# Refining a nanobody against a DUF86 protein

The starting design was a nanobody (VHH) of 116 residues, modelled against a DUF86 domain-containing protein from Pseudomonadota. All structures and binding outcomes described here were computed, and none was measured. Residues are numbered sequentially along each chain, not by an antibody scheme.

Target sequence: MRLDVYQEETAQIARYQSEVLADARKKLASGEALSRLEQNGVLHALQVLVEYAIGKAKHLLKAAGQEIPISAYDTFVSLAAIEQIQSEQLDDWNRAVGLRNRIVHDYMNIRMNVVLELVRDKQYYFIVEFLLRPITQTK

Starting nanobody sequence: EVKLVESGGGLVQPGGSLRLSCAASGSISPFDYAGWYRQTPGKQRDLVADIFEAGYTEYGDSVKGRFTISRDNTKNTVYLQMNSLKPEDTAVYYCYGYKTISNKYWGQGTQVTVSS

Computed backbone of the complex, before any changes:
Amino acid sequence: MRLDVYQEETAQIARYQSEVLADARKKLASGEALSRLEQNGVLHALQVLVEYAIGKAKHLLKAAGQEIPISAYDTFVSLAAIEQIQSEQLDDWNRAVGLRNRIVHDYMNIRMNVVLELVRDKQYYFIVEFLLRPITQTK
Amino acid sequence: EVKLVESGGGLVQPGGSLRLSCAASGSISPFDYAGWYRQTPGKQRDLVADIFEAGYTEYGDSVKGRFTISRDNTKNTVYLQMNSLKPEDTAVYYCYGYKTISNKYWGQGTQVTVSS
């Protein structure tokens, strides 16, 4: 797939999932509890955002001629080393990868109140921003 | 040092319009994302609008369709065009900007009052 087509698809997914999370924030702000279905929608949106971010990071490393690390966290470390993300953001990326791993592998032990607080505080916005950022090496 | 300075607040009649501006003082690259919150005394902060560097926007339900957020990255300024103002829009409006997890910037706030 061409990088410009890939970036357009990636941006569409980022907008869609950010809107899902924005709908959740509006319910939380009104004092309403989220149903189990809505909580699963939140977890799914966060998982998709992180998975697309890992995929984009790998595409960026490949386009820069870099080796792609096995772990998702090391992928972001390598990306910071070539200055395509800020090294100050690496703790945030580690937490995002950790959350995605818990959603996938430890679903029944997710502390939903903690997840909803990070959504309320828009702590996922840096992921959305990364996904929306243009890829400058497309044809 | 970077400061955010809001302007454009004031008193307006219901149905009127105001345009708020938020300018970053100092030499700083454009924010990754920025936006506006508002606060009525005794209430928690309410999201008004967010804008990303790439132009994607999100709005609070109570203002969607009436308010428009925009930004001018060459002036490092964020704008909020407020149309069809209602008395419930009366609040202190705070602008914010973000460049990394540790670099969230807030303005001092500007009062908007909608009253006849």

The nanobody lay against a largely helical surface. In its CDR2, Phe52 packed against target Tyr125, Val128, Glu129 and Leu132, with Ala54 and Tyr56 also meeting Leu132. Nanobody Asp50 and Glu58 formed salt bridges with target Lys122 and Arg25, respectively, while Asp32 and Glu53 lay near target Glu129. CDR1 Tyr33 rested on target Tyr125, and CDR3 Ile101 on target Asp92. From the framework, Tyr37 hydrogen-bonded to target Lys122 and Asp61 paired with target Lys26.

Each design below was made from the best one so far, called the reference, and compared with it.

## 1. Glu53Ala

Scoring Glu53Ala suggested much better binding to the target. In CDR2, Glu53 had held its negative charge close to that of target Glu129, whereas the small, neutral alanine made no lasting contact. Since the new side chain supplied no interaction of its own, the gain probably came from relieving repulsion. This design became the reference.

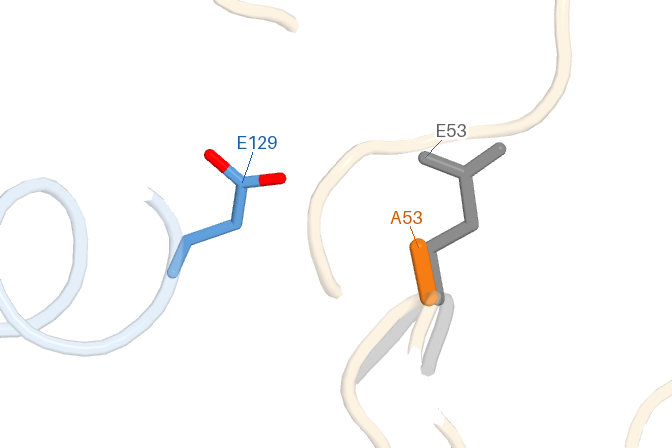
Glu53Ala near target Glu129, with the old side chain in gray, the new one in orange and the target in blue. Here and below, any dashes link polar atoms that lie close in one sampled model; the text follows the consensus of the predictions, so the two can differ.

## 2. Tyr56Asp

Given Tyr56Asp, the nanobody was predicted to bind far worse. The CDR2 tyrosine had lain against target Arg15, Ser18 and Leu132. With aspartate, the complex could not be modelled reliably, so no new contacts could be read. A short, charged side chain was presumably a poor substitute for a broad ring beside leucine. The reference was kept.

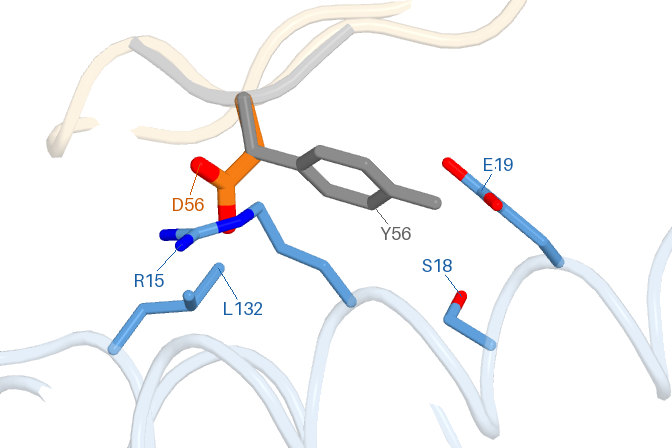
Tyr56Asp laid onto the earlier design's pose, with target Arg15, Ser18, Glu19 and Leu132.

## 3. Ala54Gly

Per the model, Ala54Gly probably lowered affinity sharply. Ala54 of CDR2 had touched target Leu132, and the glycine design had no dependable placement on the target. Glycine removes the side chain and frees the backbone, so either lost packing or a looser loop could have been responsible. Alanine was retained.

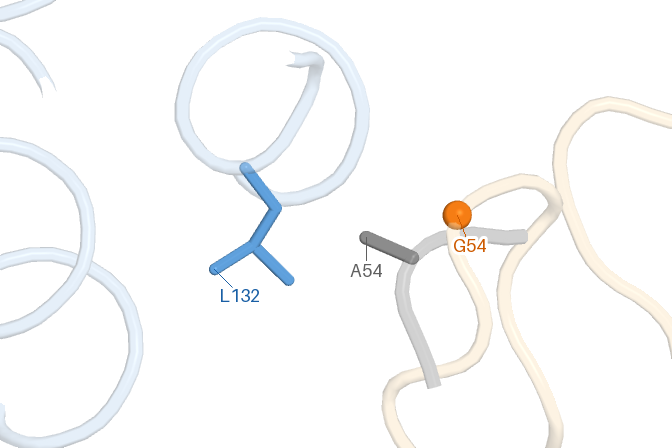
Ala54Gly beside target Leu132.

## 4. Asp32Thr

When Asp32Thr was introduced into the reference, predicted binding was greatly weakened. Asp32 of CDR1 had pressed against target Glu129 despite their like charges. Threonine removed that repulsion, packed against target Phe126 and Glu129, and hydrogen-bonded to Gln89.

Elsewhere, nanobody Ala53, Thr100 and Ile101 gained contacts, while Tyr56, Glu58 and Asp61 lost their packing on target Ser18, Tyr125 and Lys26, respectively. This mixed exchange did not clearly explain so large a decline, but neutralizing position 32 was evidently not sufficient. The replacement was dropped.

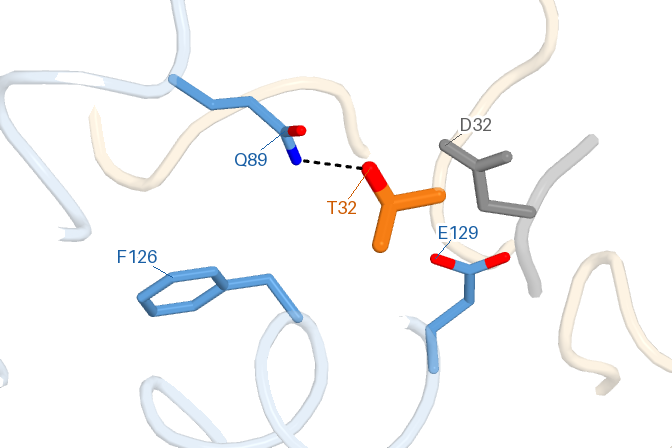
Asp32Thr with target Gln89, Phe126 and Glu129.

## 5. Phe52Leu + Tyr56Asp

Scoring Phe52Leu + Tyr56Asp pointed to much poorer binding. Leu52 still met target Tyr125 and Glu129, but did not reach Val128 and Leu132 as the phenylalanine had. Asp56 touched target Leu132 and formed a salt bridge with Arg15 in place of the ring's wider packing. The CDR2 backbone gained hydrogen bonds to target Glu129, but nanobody Asp50 lost its hold on Tyr125.

Tyr56Asp had already fared badly alone, so the leucine's share of the decline remained unknown. Neither replacement was kept.

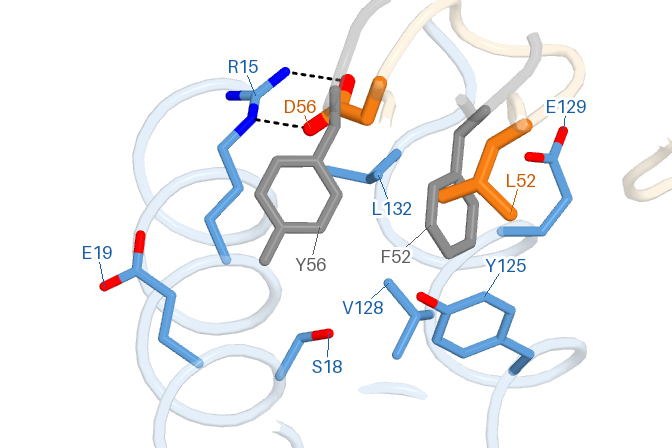
Phe52Leu + Tyr56Asp with target Arg15, Ser18, Glu19, Tyr125, Val128, Glu129 and Leu132.

## 6. Tyr33Arg

With Tyr33Arg, the nanobody was expected to bind the target much less well. Tyr33 of CDR1 had packed against target Tyr125, and the arginine design yielded no trustworthy complex. Exchanging a rigid ring for a flexible, positive chain probably sacrificed that fit and may have brought like charge near target Lys122. The reference stood.

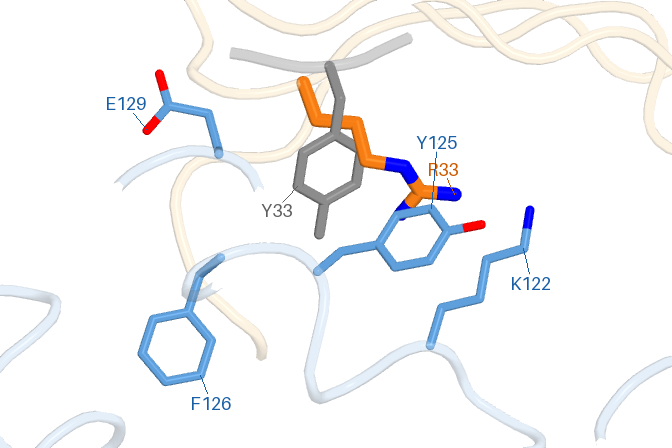
Tyr33Arg with target Lys122, Tyr125, Phe126 and Glu129.

## 7. Asp50Glu + Tyr56Asn

According to the model, Asp50Glu + Tyr56Asn probably cost a great deal of affinity. Asp50 of CDR2 had formed a salt bridge with target Lys122 and both hydrogen-bonded to and packed against Tyr125. Glutamate preserved the charge on a longer chain, while asparagine removed the ring that had lain on target Arg15, Ser18 and Leu132. The binding position became uncertain, and the two effects could not be separated. The pair was discarded.

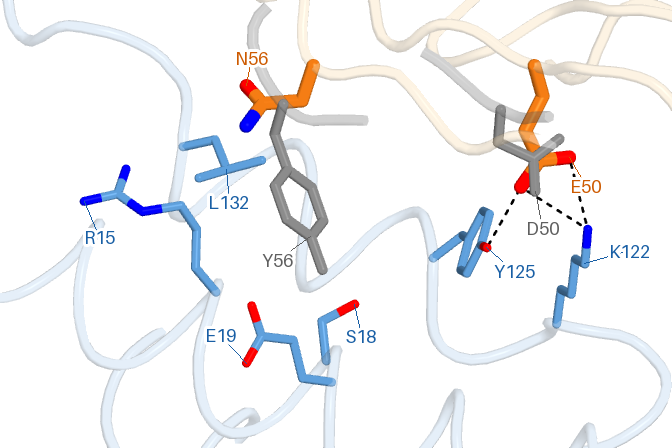
Asp50Glu + Tyr56Asn with target Arg15, Ser18, Glu19, Lys122, Tyr125 and Leu132.

## 8. Asp50Ala

When Asp50Ala was introduced, computed binding fell steeply. No reliable arrangement emerged, and alanine could provide neither the salt bridge to target Lys122 nor the hydrogen bond to Tyr125. This single replacement isolated position 50 and suggested that its carboxylate helped anchor the nanobody. Aspartate was retained.

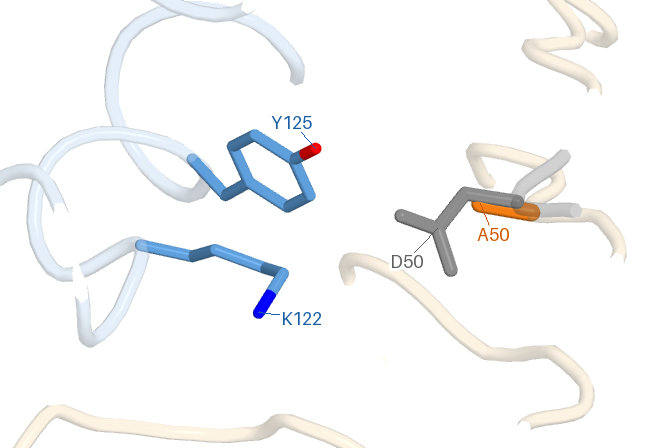
Asp50Ala beside target Lys122 and Tyr125.

## 9. Tyr56Gly

Scoring Tyr56Gly indicated far poorer binding. Glycine kept none of the tyrosine's contacts with target Arg15, Ser18 and Leu132, and the nanobody shifted on the surface. Its Glu58 lost a hydrogen bond to target Ser18 and packing on Tyr125, and its Asp61 stopped packing on Lys26. The ring therefore seemed to help position its neighbours as well. The reference was unchanged.

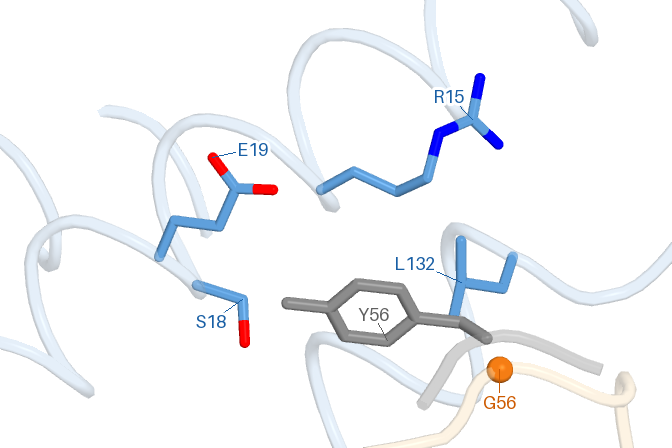
Tyr56Gly with target Arg15, Ser18, Glu19 and Leu132.

## 10. Asp50Trp + Glu58Gln

A nanobody given Asp50Trp + Glu58Gln was predicted to bind far more weakly. In the reference, these CDR2 acids had paired with target Lys122 and Arg25, respectively, and both had hydrogen-bonded to Tyr125. The replacements removed both charges and added considerable bulk at position 50, and the model found no convincing placement. Because losing Asp50 alone had been so costly, the result said little about Gln58. Neither was carried forward.

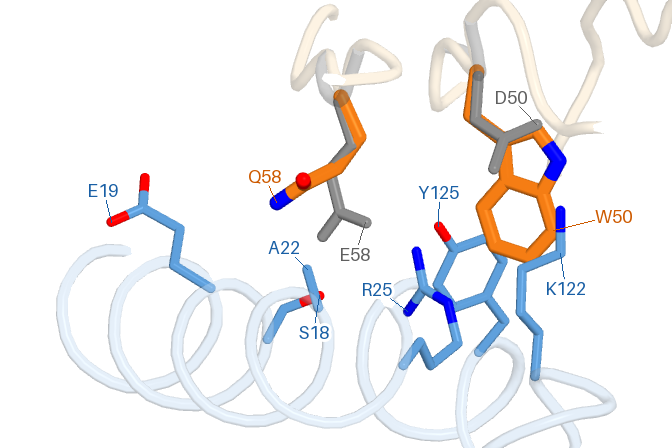
Asp50Trp + Glu58Gln laid onto the earlier design's pose, with target Ser18, Glu19, Ala22, Arg25, Lys122 and Tyr125.

## 11. Asp32Tyr + Ala54Ser

Per the model, Asp32Tyr + Ala54Ser probably boosted affinity. Where Asp32 had met target Glu129 with a like charge, the neutral tyrosine spread across Tyr125, Phe126 and Glu129. Ser54 preserved alanine's contact with target Leu132. Nanobody Ala53 and Thr100 gained packing on target Glu129 and Glu88, respectively, the Ile101 backbone hydrogen-bonded to Asp92, and Tyr56 lost touch with Ser18.

Those peripheral gains had also appeared with Asp32Thr, whereas packing from position 32 onto target Tyr125 had not. That packing was a plausible source of the improvement, although neither replacement was tested alone. Both joined Glu53Ala in the new reference.

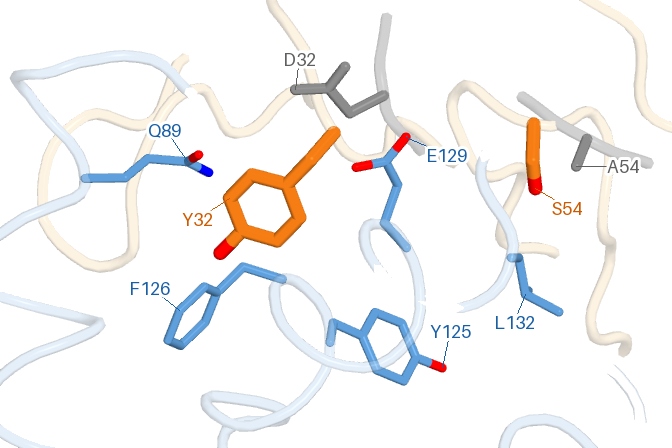
Asp32Tyr + Ala54Ser with target Gln89, Tyr125, Phe126, Glu129 and Leu132.

## 12. Tyr33Trp

When Tyr33Trp was introduced into this reference, modelled binding was greatly weakened. Tyr33 had by now been packing against target Lys122 as well as Tyr125, and tryptophan touched both. However, neighbouring Tyr32 lost its contact with target Tyr125 and picked up Gln89. The larger ring may have crowded its neighbour out of place. Tyrosine was kept.

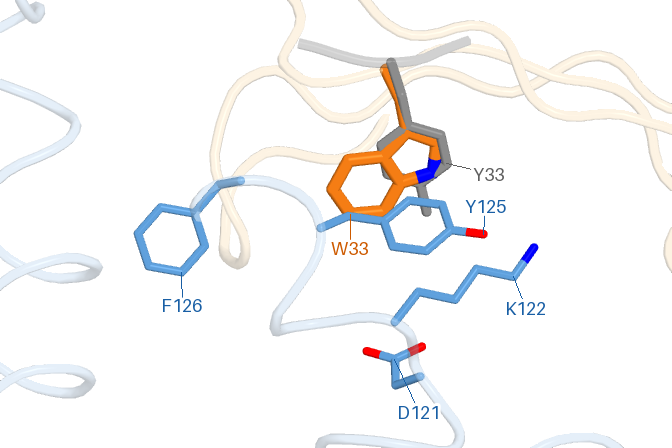
Tyr33Trp with target Asp121, Lys122, Tyr125 and Phe126.

## 13. Ile101Val

Scoring Ile101Val suggested essentially unchanged binding. Both CDR3 residues packed against target Asp92, Gln123 and Phe126, and both made a backbone hydrogen bond to Asp92. Valine is branched and nonpolar like isoleucine, and the carbon it lacks was apparently dispensable. With no clear gain, the reference kept Ile101.

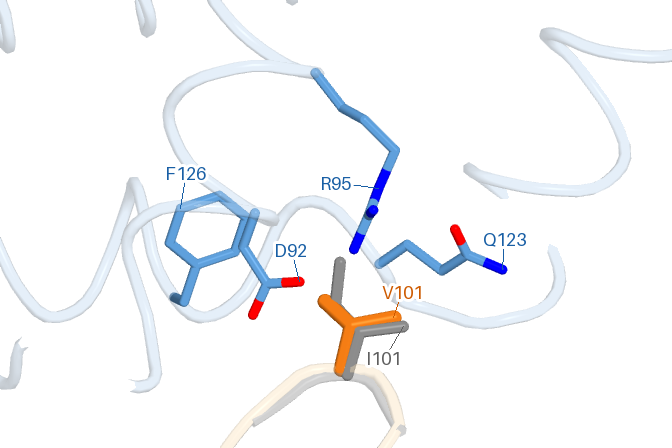
Ile101Val with target Asp92, Arg95, Gln123 and Phe126.

## 14. Pro30Ser

Given Pro30Ser, the nanobody was expected to bind much worse. Pro30 of CDR1 had made no persistent target contact, whereas Ser30 formed a backbone hydrogen bond to target Gln86. Nanobody Tyr37 also hydrogen-bonded to target Lys122, and Lys104 paired with target Asp121. These gains did not explain the result. Proline restricts the backbone and may have held CDR1 in a useful shape. It was retained.

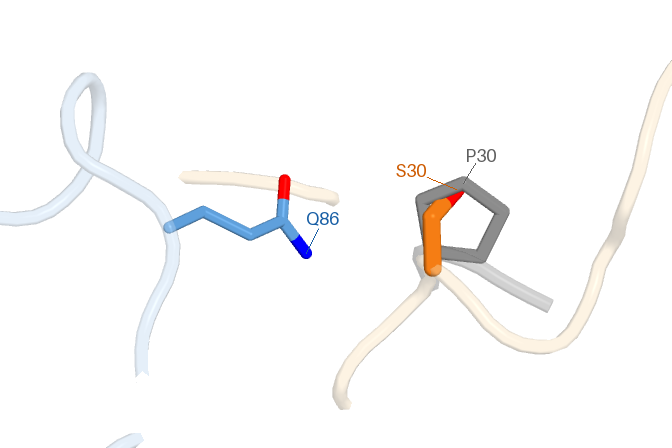
Pro30Ser beside target Gln86.

## 15. Tyr33Val

By the model's estimate, Tyr33Val probably lowered affinity, though less severely than the other replacements at this position. Valine maintained the tyrosine's contact with target Tyr125 but not with Lys122, and a new salt bridge from nanobody Lys104 to target Asp121 did not compensate. Together with the arginine and tryptophan designs, this suggested that the site suited a neutral ring of tyrosine's size. The replacement was dropped.

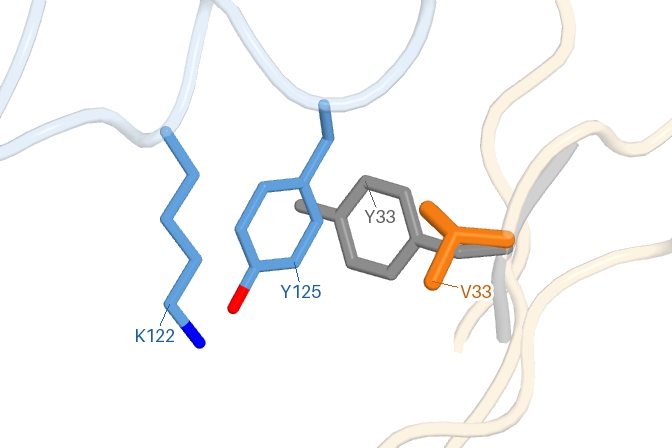
Tyr33Val beside target Lys122 and Tyr125.

## 16. Tyr56Leu

When Tyr56Leu was introduced, predicted binding was much weaker. Leucine kept the contact with target Leu132 but lost that with Arg15. Nanobody Asp50 also lost its hydrogen bond and packing with target Tyr125, although Lys104 gained a salt bridge to Asp121. Nonpolar character alone seemed insufficient: like the other substitutes at position 56, leucine lacked the ring's breadth and reach. The reference was kept.

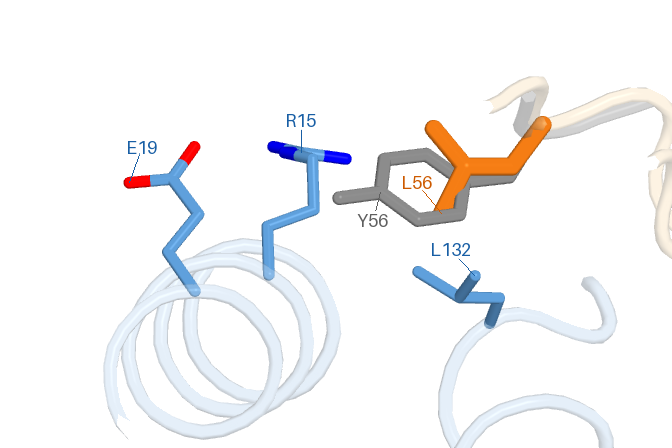
Tyr56Leu with target Arg15, Glu19 and Leu132.

## What the target asked of a binder

The best design overall was design 11, carrying Asp32Tyr + Glu53Ala + Ala54Ser. It was predicted to bind far better than the starting nanobody, and its interface was modelled with confidence.

Final nanobody sequence: EVKLVESGGGLVQPGGSLRLSCAASGSISPFYYAGWYRQTPGKQRDLVADIFASGYTEYGDSVKGRFTISRDNTKNTVYLQMNSLKPEDTAVYYCYGYKTISNKYWGQGTQVTVSS

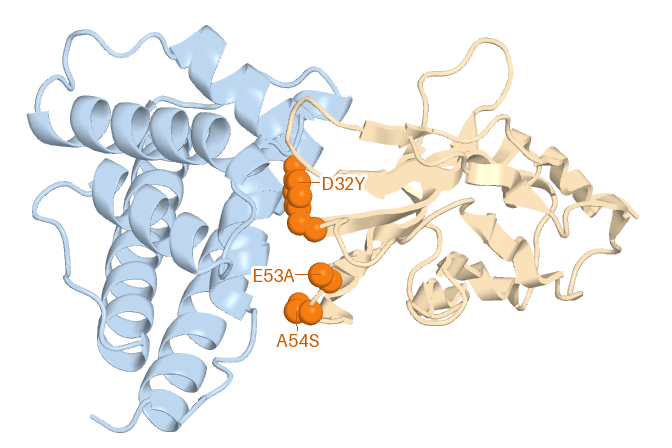
The final complex, with the target in pale blue, the nanobody in pale orange and the side chains that differ from the start as orange spheres.

The predictions favored aromatic packing along the target helix bearing Tyr125, Phe126, Val128, Glu129 and Leu132. Nanobody Tyr32, Tyr33 and Phe52 gathered around target Tyr125, while Tyr56 spanned Leu132 and Arg15. Tyrosine was preferred to every alternative tried at positions 33 and 56, whereas the evidence for Tyr32 and Phe52 came only from paired replacements.

They also favored acids facing the target's basic residues, most clearly Asp50 opposite Lys122. The salt bridges from nanobody Glu58 to Arg25 and Asp61 to Lys26 persisted but were not tested in isolation. Position 53, beside target Glu129, did better small and neutral. The best designs had alanine or serine at position 54 against target Leu132, and position 101 accepted isoleucine or valine against target Asp92, Gln123 and Phe126.

The changes to avoid, on these predictions, were an acid at position 53, threonine at 32, glycine at 54, and the loss of Asp50, either tyrosine at 33 or 56, or Pro30, even where the substitute brought a new hydrogen bond or salt bridge.